# A helical minibinder against a DUF192 domain

The target was a DUF192 domain-containing protein from a Dehalococcoidia bacterium. Its binding site combined a short helix, neighbouring loops, part of a strand and a separate helical turn.

Target sequence: MSLKGHAFVLEIAATPAERARGLMHRESLAENAGMLFVFPQESHLNFWMKNTLISLDILYMDSAGVVVDIQTMVPQPGVPDSELRHYPSAAPAQYALEINAGLAESLGFAVGNQAYFR

The binder had 86 residues, with an N-terminal loop leading into two helices.

Starting sequence: HEEAKALFFADLSIEELEEFLRELEEMQEHLLRMIDEYKKKSKNGGGSDEDKEYLQILINQYQQYKEAYAEVYAEYRRRLKEKRKQ

Predicted complex (target, then binder):
């Protein structure tokens, strides 16, 4: 997958179990690594950082692969589920990309950018 | 896509599957509590259109975690059955 000419090596989370596990318990991601969450249809999505140890940028993309929302998510160690922060998408999305926090800003990713899935 | 499912589960021990089932139950319970809270908000006449939309997001997410639980539980039971044969 590439975005603004930057290529990433992605794990795919396409089943309910894969998406629910996500990057839980991971201690690091390589600089060009990430996870692409694939949903069966476009809808408003909601993510949280339960058992997630690394800071992440999340890029929500519509069915065409156009970025519709970008957020930064931080670990919440020791926080009970009732207090976890939620990160709902600003618009309907069919894909969510999780990459190391700060890359979206440093690489100039923005709403309206087109992702290319190879 | 059964081969990809097998690869996903192959990296998880029986103990890790048990932990994941507990995590999925916690996620479901949390979402049910939030769904209840937003239903009460709507019933008391304070719910906005945004609150109603968010309620639907929570309901959809809850169903996804139910499906995830079913998948993980089926694999967990399969492994218990194999272990008893050894």
């Amino acid at each position: 997958m590439s975005l603004k000419g930057h290529a990433f090596v992605l794990e795919i989370a396409a089943t309910p179990a894969e998406r629910a596990r996500g990057l839980m318990h991971r201690e690091s991601l390589a600089e060009n690594a990430g996870m692409l969450f694939v949903f069966p249809q476009e809808s408003h999505l909601n993510f949280w950082m339960k058992n997630t140890l690394i800071s992440l940028d999340i890029l929500y993309m519509d069915s065409a692969g156009v970025v519709v929302d970008i957020q930064t998510m931080v670990p919440q160690p020791g926080v009970p589920d009732s207090e976890l922060r939620h990160y709902p998408s600003a618009a309907p999305a069919q894909y969510a990309l999780e990459i190391n926090a700060g890359l979206a800003e440093s690489l100039g990713f923005a709403v309206g950018n087109q992702a290319y899935f190879r | 896509h059964e081969e990809a499912k097998a690869l996903f589960f192959a990296d998880l021990s029986i103990e890790e599957l048990e932990e994941f089932l507990r995590e999925l139950e916690e996620m479901q319970e949390h979402l049910l509590r939030m769904i209840d809270e937003y239903k009460k908000k709507s019933k008391n006449g304070g719910g906005s259109d945004e609150d109603k939309e968010y309620l639907q997001i929570l309901i959809n997410q809850y169903q996804q975690y139910k499906e995830a639980y079913a998948e993980v539980y089926a694999e967990y039971r399969r492994r218990l059955k194999e272990k008893r044969k050894q």

On the target, the short helix included Pro16 to Arg21, the loops carried His25, Asn46, Trp48, Lys50 and His86, the strand supplied Phe39, and the turn held Asp81 and Ser82. All structures here were computed, so every binding effect is a prediction rather than a measurement. Each candidate was built on, and compared with, the best design so far, called the working design. Mutations always refer to the binder.

## The binder's tail and the target's Trp48 face

The first candidate, p.Arg84Glu, reversed a charge at the end of the second helix, where the arginine had no lasting contact with the target. When assessed, it was predicted to perform like the starting design, which stayed in place. The glutamate made no stable contact either, presumably lying too far away for its charge to matter.

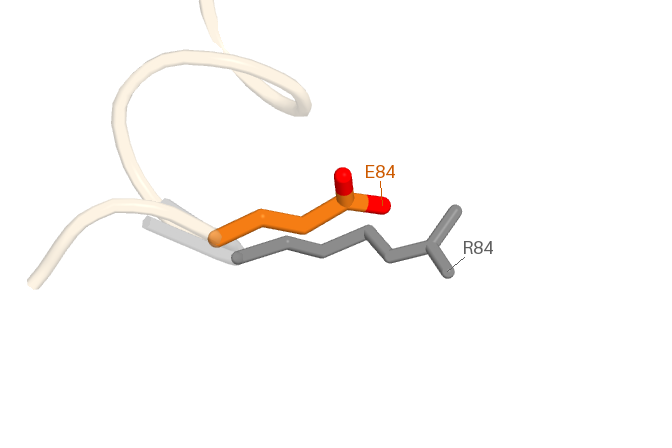
The p.Arg84Glu site, with the old side chain gray and the new one orange; target residues, blue in close-ups, are too distant to appear here. Each close-up shows one of several predicted models, with close polar atoms joined by dashes; only those that persist from model to model count as bonds in the text.

In p.Met27Asp + p.Val72Ala, the methionine had rested against target Met24, Trp48 and Lys50, while the valine only grazed target Ala17. The takeaway was weaker predicted binding, and the pair was dropped. The aspartate still met Trp48 and formed a salt bridge to Lys50, but sat near the target's acidic Asp81; the alanine made no lasting contact. Repulsion and lost hydrophobic packing may have outweighed the new bridge, though the mutations were not separated.

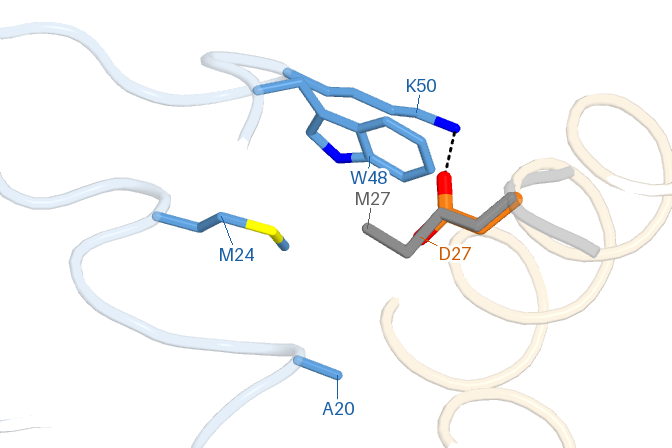
The p.Met27Asp site with target Ala20, Met24, Trp48 and Lys50.

Next, p.Leu58Met replaced a second-helix leucine that brushed target Asn46. Per the model, affinity probably did not change, so leucine stayed. The methionine found no stable partner, and some packing elsewhere against target Met24 and Trp48 was lost without evident cost.

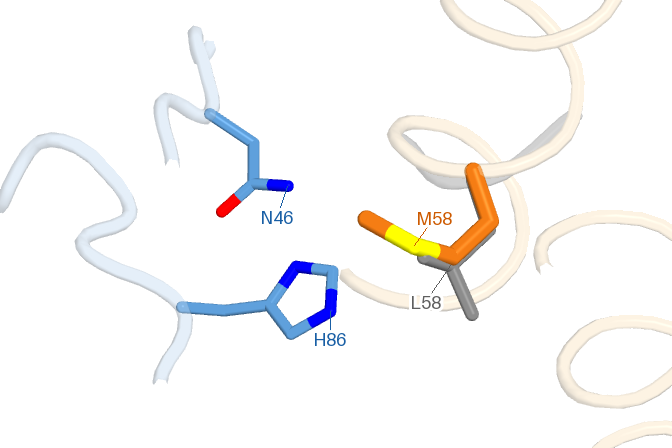
The p.Leu58Met site with target Asn46 and His86.

## Around the target's Ala17

In the binder's loop, p.Phe9Val shrank a side chain that only just reached target Ala17. The candidate was predicted to match the working design and was not kept. Valine made the same glancing contact, suggesting that the ring contributed little in this setting.

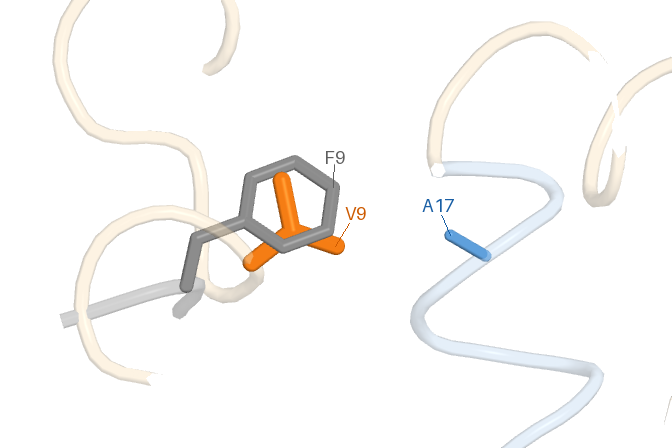
The p.Phe9Val site beside target Ala17.

With p.Phe8Arg + p.Glu71Tyr, the loop phenylalanine had covered target Ala17, Glu18 and Arg21. The second-helix glutamate had lain against target Pro16 and Ala17, hydrogen bonding to the latter's backbone. Modelled binding deteriorated, and both mutations were discarded. The arginine merely skimmed target Glu11, and the tyrosine retained only Pro16. A carboxylate suits the exposed backbone amides at the start of a helix, so that loss may have hurt, as may the loss of aromatic packing.

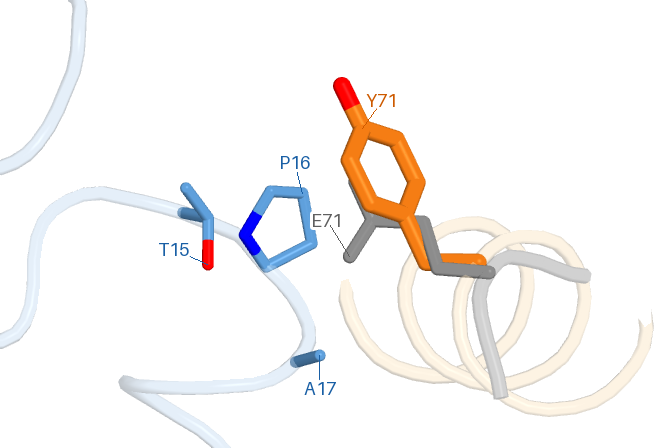
The p.Glu71Tyr site with target Thr15, Pro16 and Ala17.

## The target's His25 and Lys50 loops

The mutation p.Glu23Gly removed a first-helix side chain that hydrogen bonded to target His25 and Asn51 and leaned on Lys50. Per the model, affinity probably fell sharply, so glutamate stayed. Glycine scarcely reached Lys50, and neighbouring packing on target Met24 and Trp48 loosened. The likely cost was both the missing hydrogen bonds and glycine's tendency to destabilize a helix.

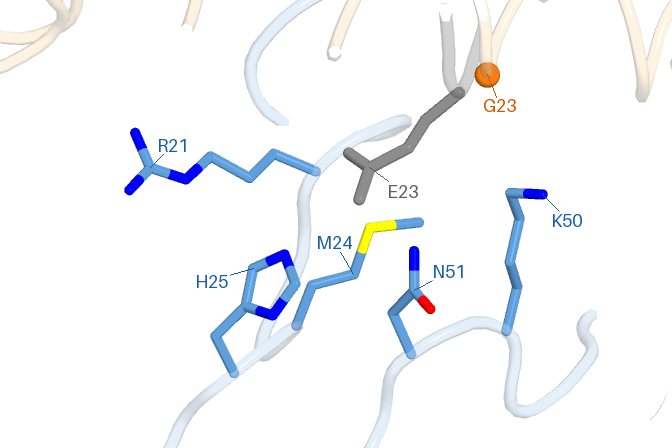
The p.Glu23Gly site with target Arg21, Met24, His25, Lys50 and Asn51.

In p.Leu31Ile + p.Val72Tyr, the leucine had contacted target Trp48 and the valine had lightly touched target Ala17. On assessment, the pair was predicted to underperform the working design and was set aside. Tyrosine gained packing and a backbone hydrogen bond at Ala17, but isoleucine left Trp48 and only grazed target His86. Binder Tyr65 also lost its packing on Trp48. Poorer coverage of that ring could explain the result, although neither mutation can be blamed alone.

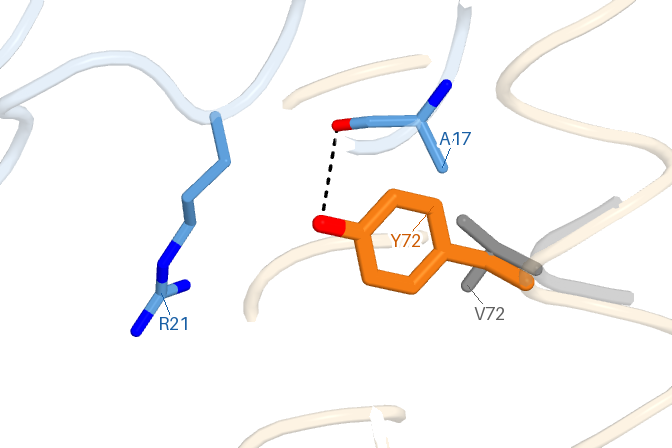
The p.Val72Tyr site with target Ala17 and Arg21.

The charge reversal p.Glu26Lys changed a glutamate that formed a salt bridge with target Lys50 while lying near target Asp81. The upshot was a large predicted loss of binding, and it was rejected. The new lysine hardly engaged Asp81, and the hydrogen bonds from binder Glu23 to target His25 and binder His30 to target His86 disappeared. Pairing with Lys50 apparently mattered more than relieving repulsion from Asp81.

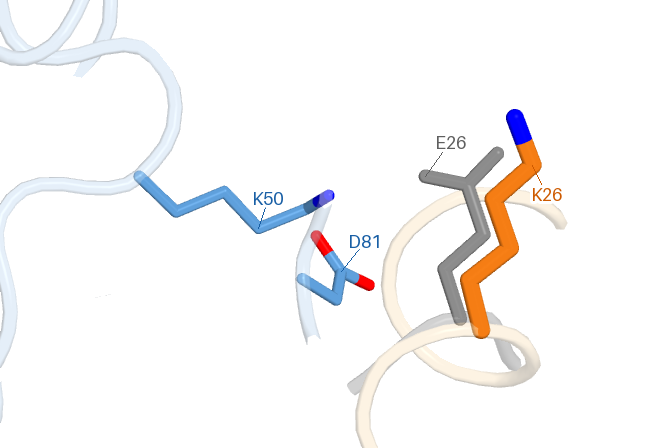
The p.Glu26Lys site with target Lys50 and Asp81.

## The target's Pro16 and Phe39

On the second helix, p.Ala68Asp replaced a methyl group that sat against target Pro16. The model indicated far lower affinity, and alanine was retained. The variant could not be placed reliably on the target, so its contacts are unknown. Plausibly, this close approach left neither room nor water for a carboxylate.

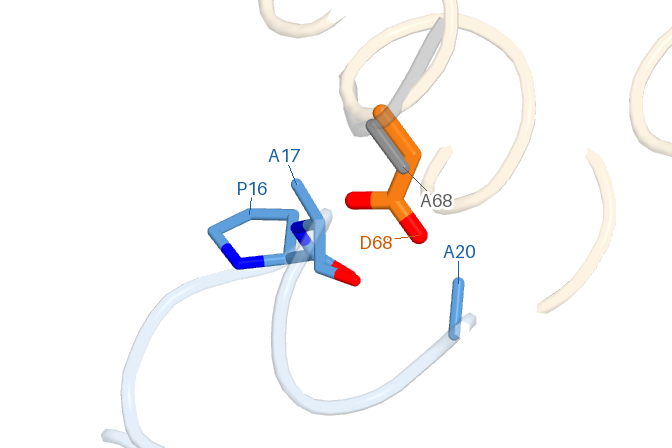
The p.Ala68Asp variant laid onto the earlier design's pose, with target Pro16, Ala17 and Ala20.

The candidate p.Phe8Met + p.Gln64Glu altered the ring lying over target Ala17, Glu18 and Arg21 and a glutamine resting on target Phe39. It was predicted to outperform the working design, and both mutations were carried forward. The glutamate contacted target Pro16 and formed a salt bridge with target Arg19. Methionine kept only Glu18, while binder Phe9 settled onto Ala17. The new charge pair is an attractive explanation, but the loop's rearranged contacts may also have contributed.

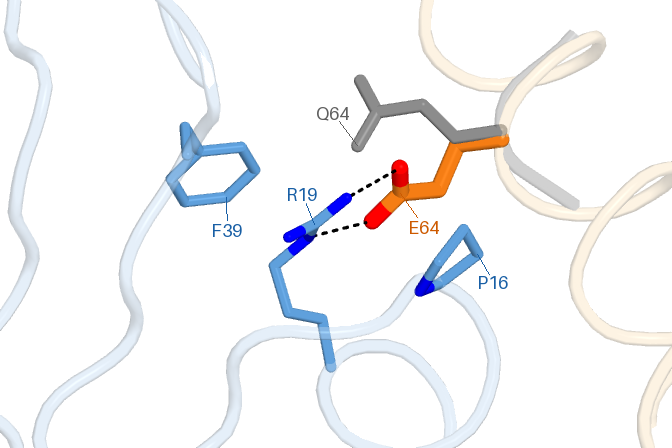
The p.Gln64Glu site with target Pro16, Arg19 and Phe39.

One helical turn away, p.Asn60Phe replaced an asparagine with no consistent target partner. The takeaway was that predicted binding held steady, and asparagine stayed. The new ring did reach target Phe39, but binder Glu64 lost its packing on target Pro16, among other shifts. An added hydrophobic contact evidently need not bring a net gain.

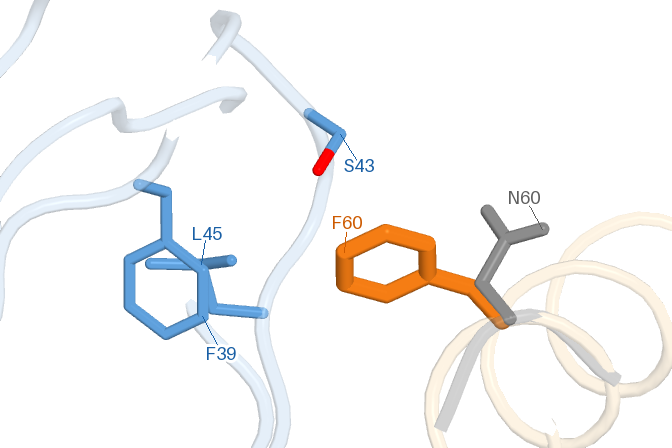
The p.Asn60Phe site with target Phe39, Ser43 and Leu45.

## Around the target's Asp81 and His86

In p.His30Gln, the first-helix histidine had nestled against target Trp48, Asp81 and Ser82, hydrogen bonding to the Asp81 backbone and to target His86. Per the model, the mutation probably raised affinity, and it joined the working design. Glutamine kept the packing without those hydrogen bonds, while binder Leu31 regained Trp48 and binder Met27 reached target Ala20. A more flexible side chain may have let the helix seat better, though its own contacts do not explain the gain.

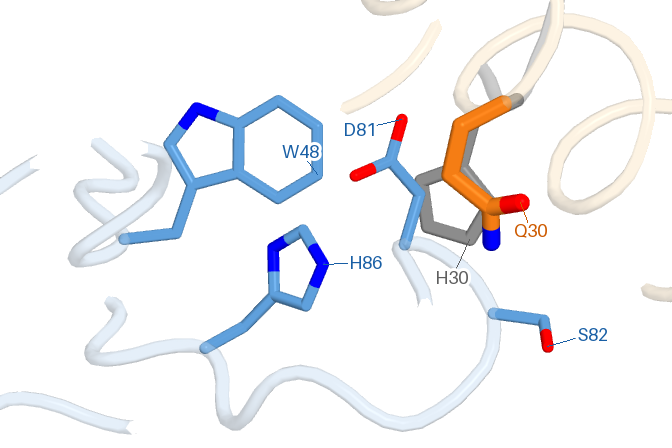
The p.His30Gln site with target Trp48, Asp81, Ser82 and His86.

Then p.Met34His + p.Glu71Lys changed a methionine lying on target His86 and the glutamate that held target Pro16 and the Ala17 backbone. The candidate was predicted to fall far short of the working design and was dropped. Histidine barely reached His86, and lysine made no stable contact. Both candidates that replaced binder Glu71 thus fared worse, consistent with a useful helix-capping role, but each carried a second mutation.

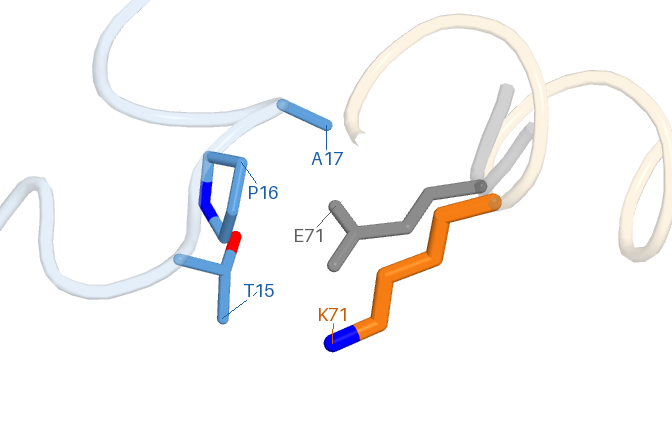
The p.Glu71Lys site with target Thr15, Pro16 and Ala17.

## The binder's loop and first helix

Neither residue changed by p.Lys5Pro + p.Leu32Gly, one in the loop and one in the first helix, had a persistent target contact. Computed binding stayed level, and the pair was not adopted. The new residues also made no lasting contact, which probably explains why such conformationally unusual replacements were tolerated.

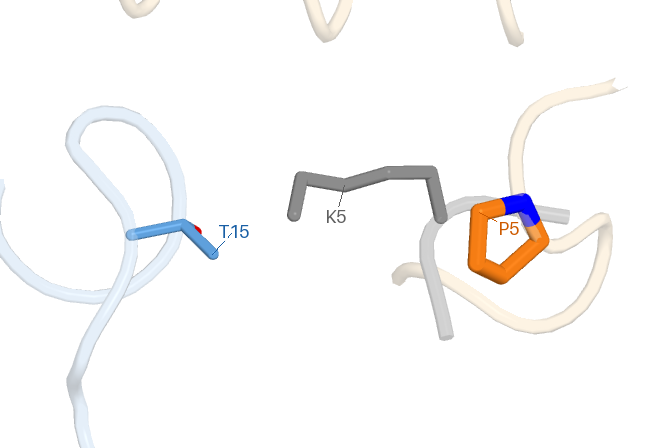
The p.Lys5Pro site near target Thr15.

In p.Glu19Gln + p.Phe20Ala, the glutamate had skimmed target His25 and the phenylalanine had pressed on target Arg21. According to the model, affinity probably dropped, so neither was kept. Glutamine still skimmed His25, but alanine hardly reached Arg21, which also lost its packing with binder Phe9 and its salt bridge with binder Glu23. The ring may have helped position that arginine, although its removal was not tested alone.

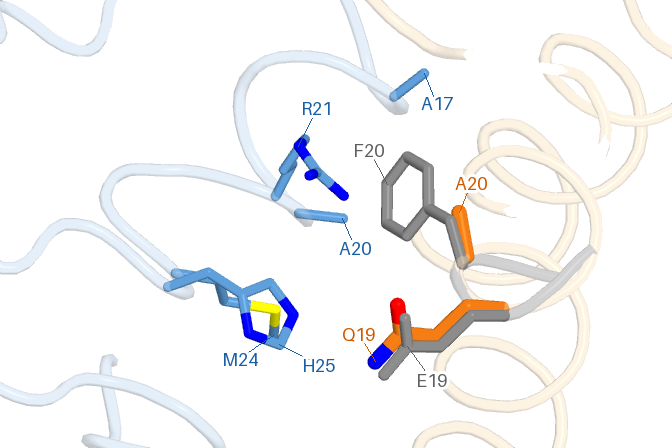
The p.Glu19Gln + p.Phe20Ala sites with target Ala17, Ala20, Arg21, Met24 and His25.

## Along the binder's second helix

The mutation p.Tyr54Phe took the hydroxyl off a ring that rested on target Pro88. Assessed against the working design, it was predicted to perform similarly, and tyrosine stayed. Phenylalanine contacted target Asn46, His86 and Pro88, while binder Leu31 slipped off target Trp48. The hydroxyl appeared dispensable.

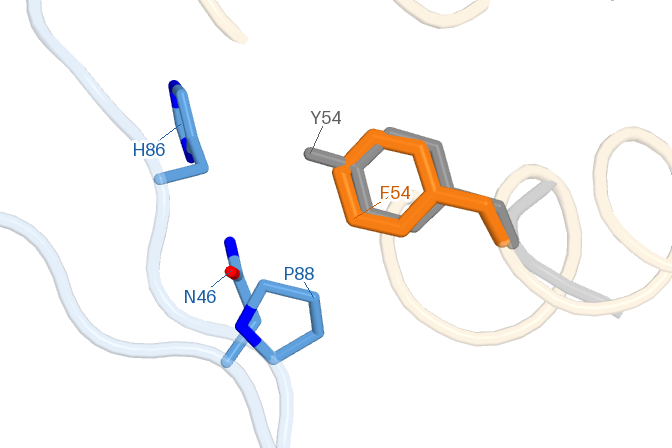
The p.Tyr54Phe site with target Asn46, His86 and Pro88.

Both glutamates in p.Glu64Pro + p.Glu67Asp had touched target Pro16, and binder Glu64 had also packed and paired with target Arg19. The takeaway was poorer predicted binding, so the glutamates remained. Aspartate kept the Pro16 contact, whereas the new proline only brushed it and the salt bridge vanished. That loss, or proline's disruption of the helix, seems the likelier cause, but the shorter acid cannot be excluded.

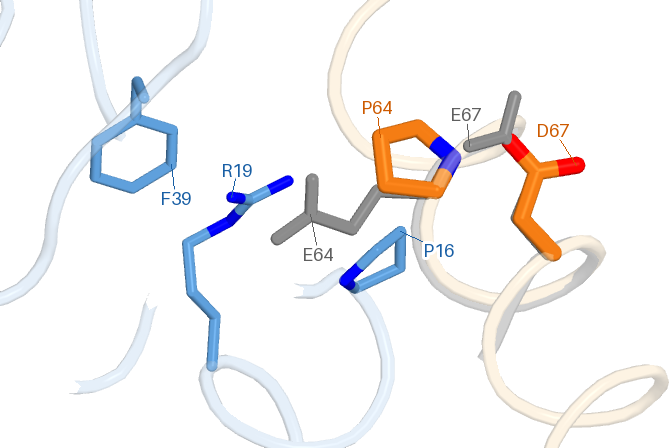
The p.Glu64Pro + p.Glu67Asp sites with target Pro16, Arg19 and Phe39.

In p.His1Asn + p.Tyr54Phe, the terminal histidine had lain against target Ala14 and Thr15, and the tyrosine against target Pro88. Per the model, affinity was probably unaltered, and the working design stood. Asparagine made no steady contact, while phenylalanine behaved as before. Since p.Tyr54Phe alone had been neutral, the histidine's contacts seemed to count for little.

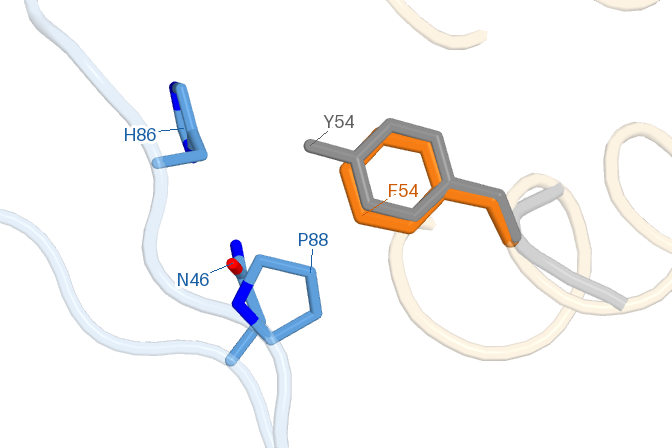
The p.Tyr54Phe site in this paired candidate, with target Asn46, His86 and Pro88.

## Between the target's Lys50 and Asp81

The mutation p.Glu26Asn put a shorter, neutral amide in place of the glutamate that paired with target Lys50 near Asp81. It was predicted to underperform the working design by a wide margin and was rejected. Asparagine only grazed Asp81, and binder Glu23 lost its links to target Arg21 and His25. With lysine and asparagine both costly here, the missing salt bridge and disturbed polar network were the likeliest shared cause.

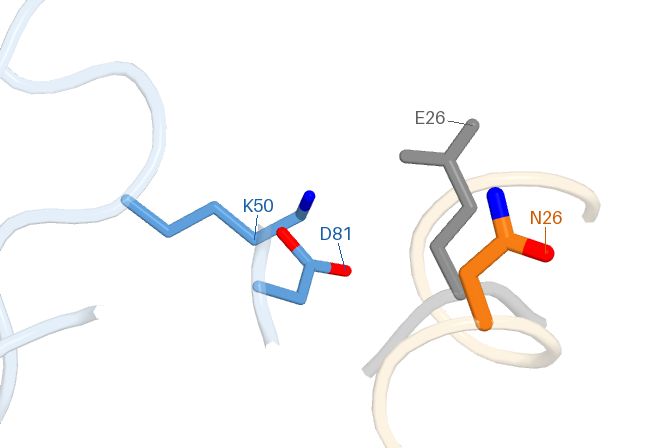
The p.Glu26Asn site with target Lys50 and Asp81.

## The whole interface

The best design was p.Phe8Met + p.His30Gln + p.Gln64Glu. It was predicted to bind better than the starting design, and its interface was modelled with confidence.

Final sequence: HEEAKALMFADLSIEELEEFLRELEEMQEQLLRMIDEYKKKSKNGGGSDEDKEYLQILINQYQEYKEAYAEVYAEYRRRLKEKRKQ

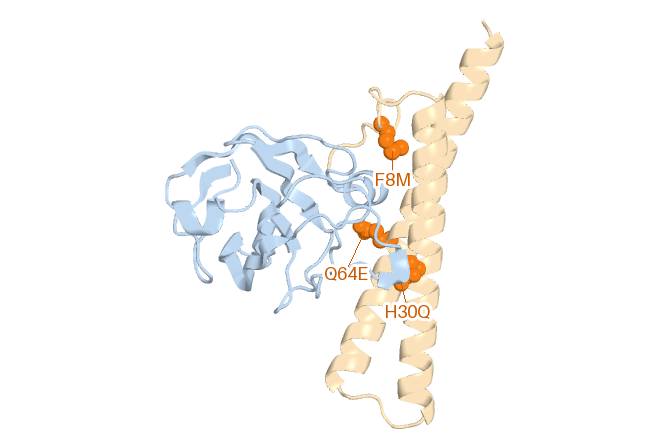
The final complex, with the target pale blue, the binder pale orange and side chains that differ from the start as orange spheres.

The predictions favored glutamates at binder positions 23 and 26, the first reaching target Arg21, His25 and Asn51 and the second pairing with target Lys50. They also favored glutamine over histidine at binder position 30, beside target Trp48, and a small alanine over aspartate at position 68, against target Pro16. Single mutations supported each of these preferences.

Paired mutations suggested, less firmly, keeping binder Glu64 opposite target Arg19 and binder Glu71 at the backbone of target Ala17. They likewise pointed to hydrophobic side chains on the first helix: binder Phe20 on target Arg21, binder Met27 and Leu31 on target Trp48, and binder Met34 on target His86. Binder Gln61 and Tyr65 hydrogen bonded to target Asn46 and Trp48, respectively, but were never varied.

The substitutions tried at binder positions 1, 5, 9, 32, 54, 58, 60 and 84 made little predicted difference. The predictions argued against removing or reversing the well-placed acids, adding charge at closely packed nonpolar positions, and putting glycine or proline where a helix engaged the target.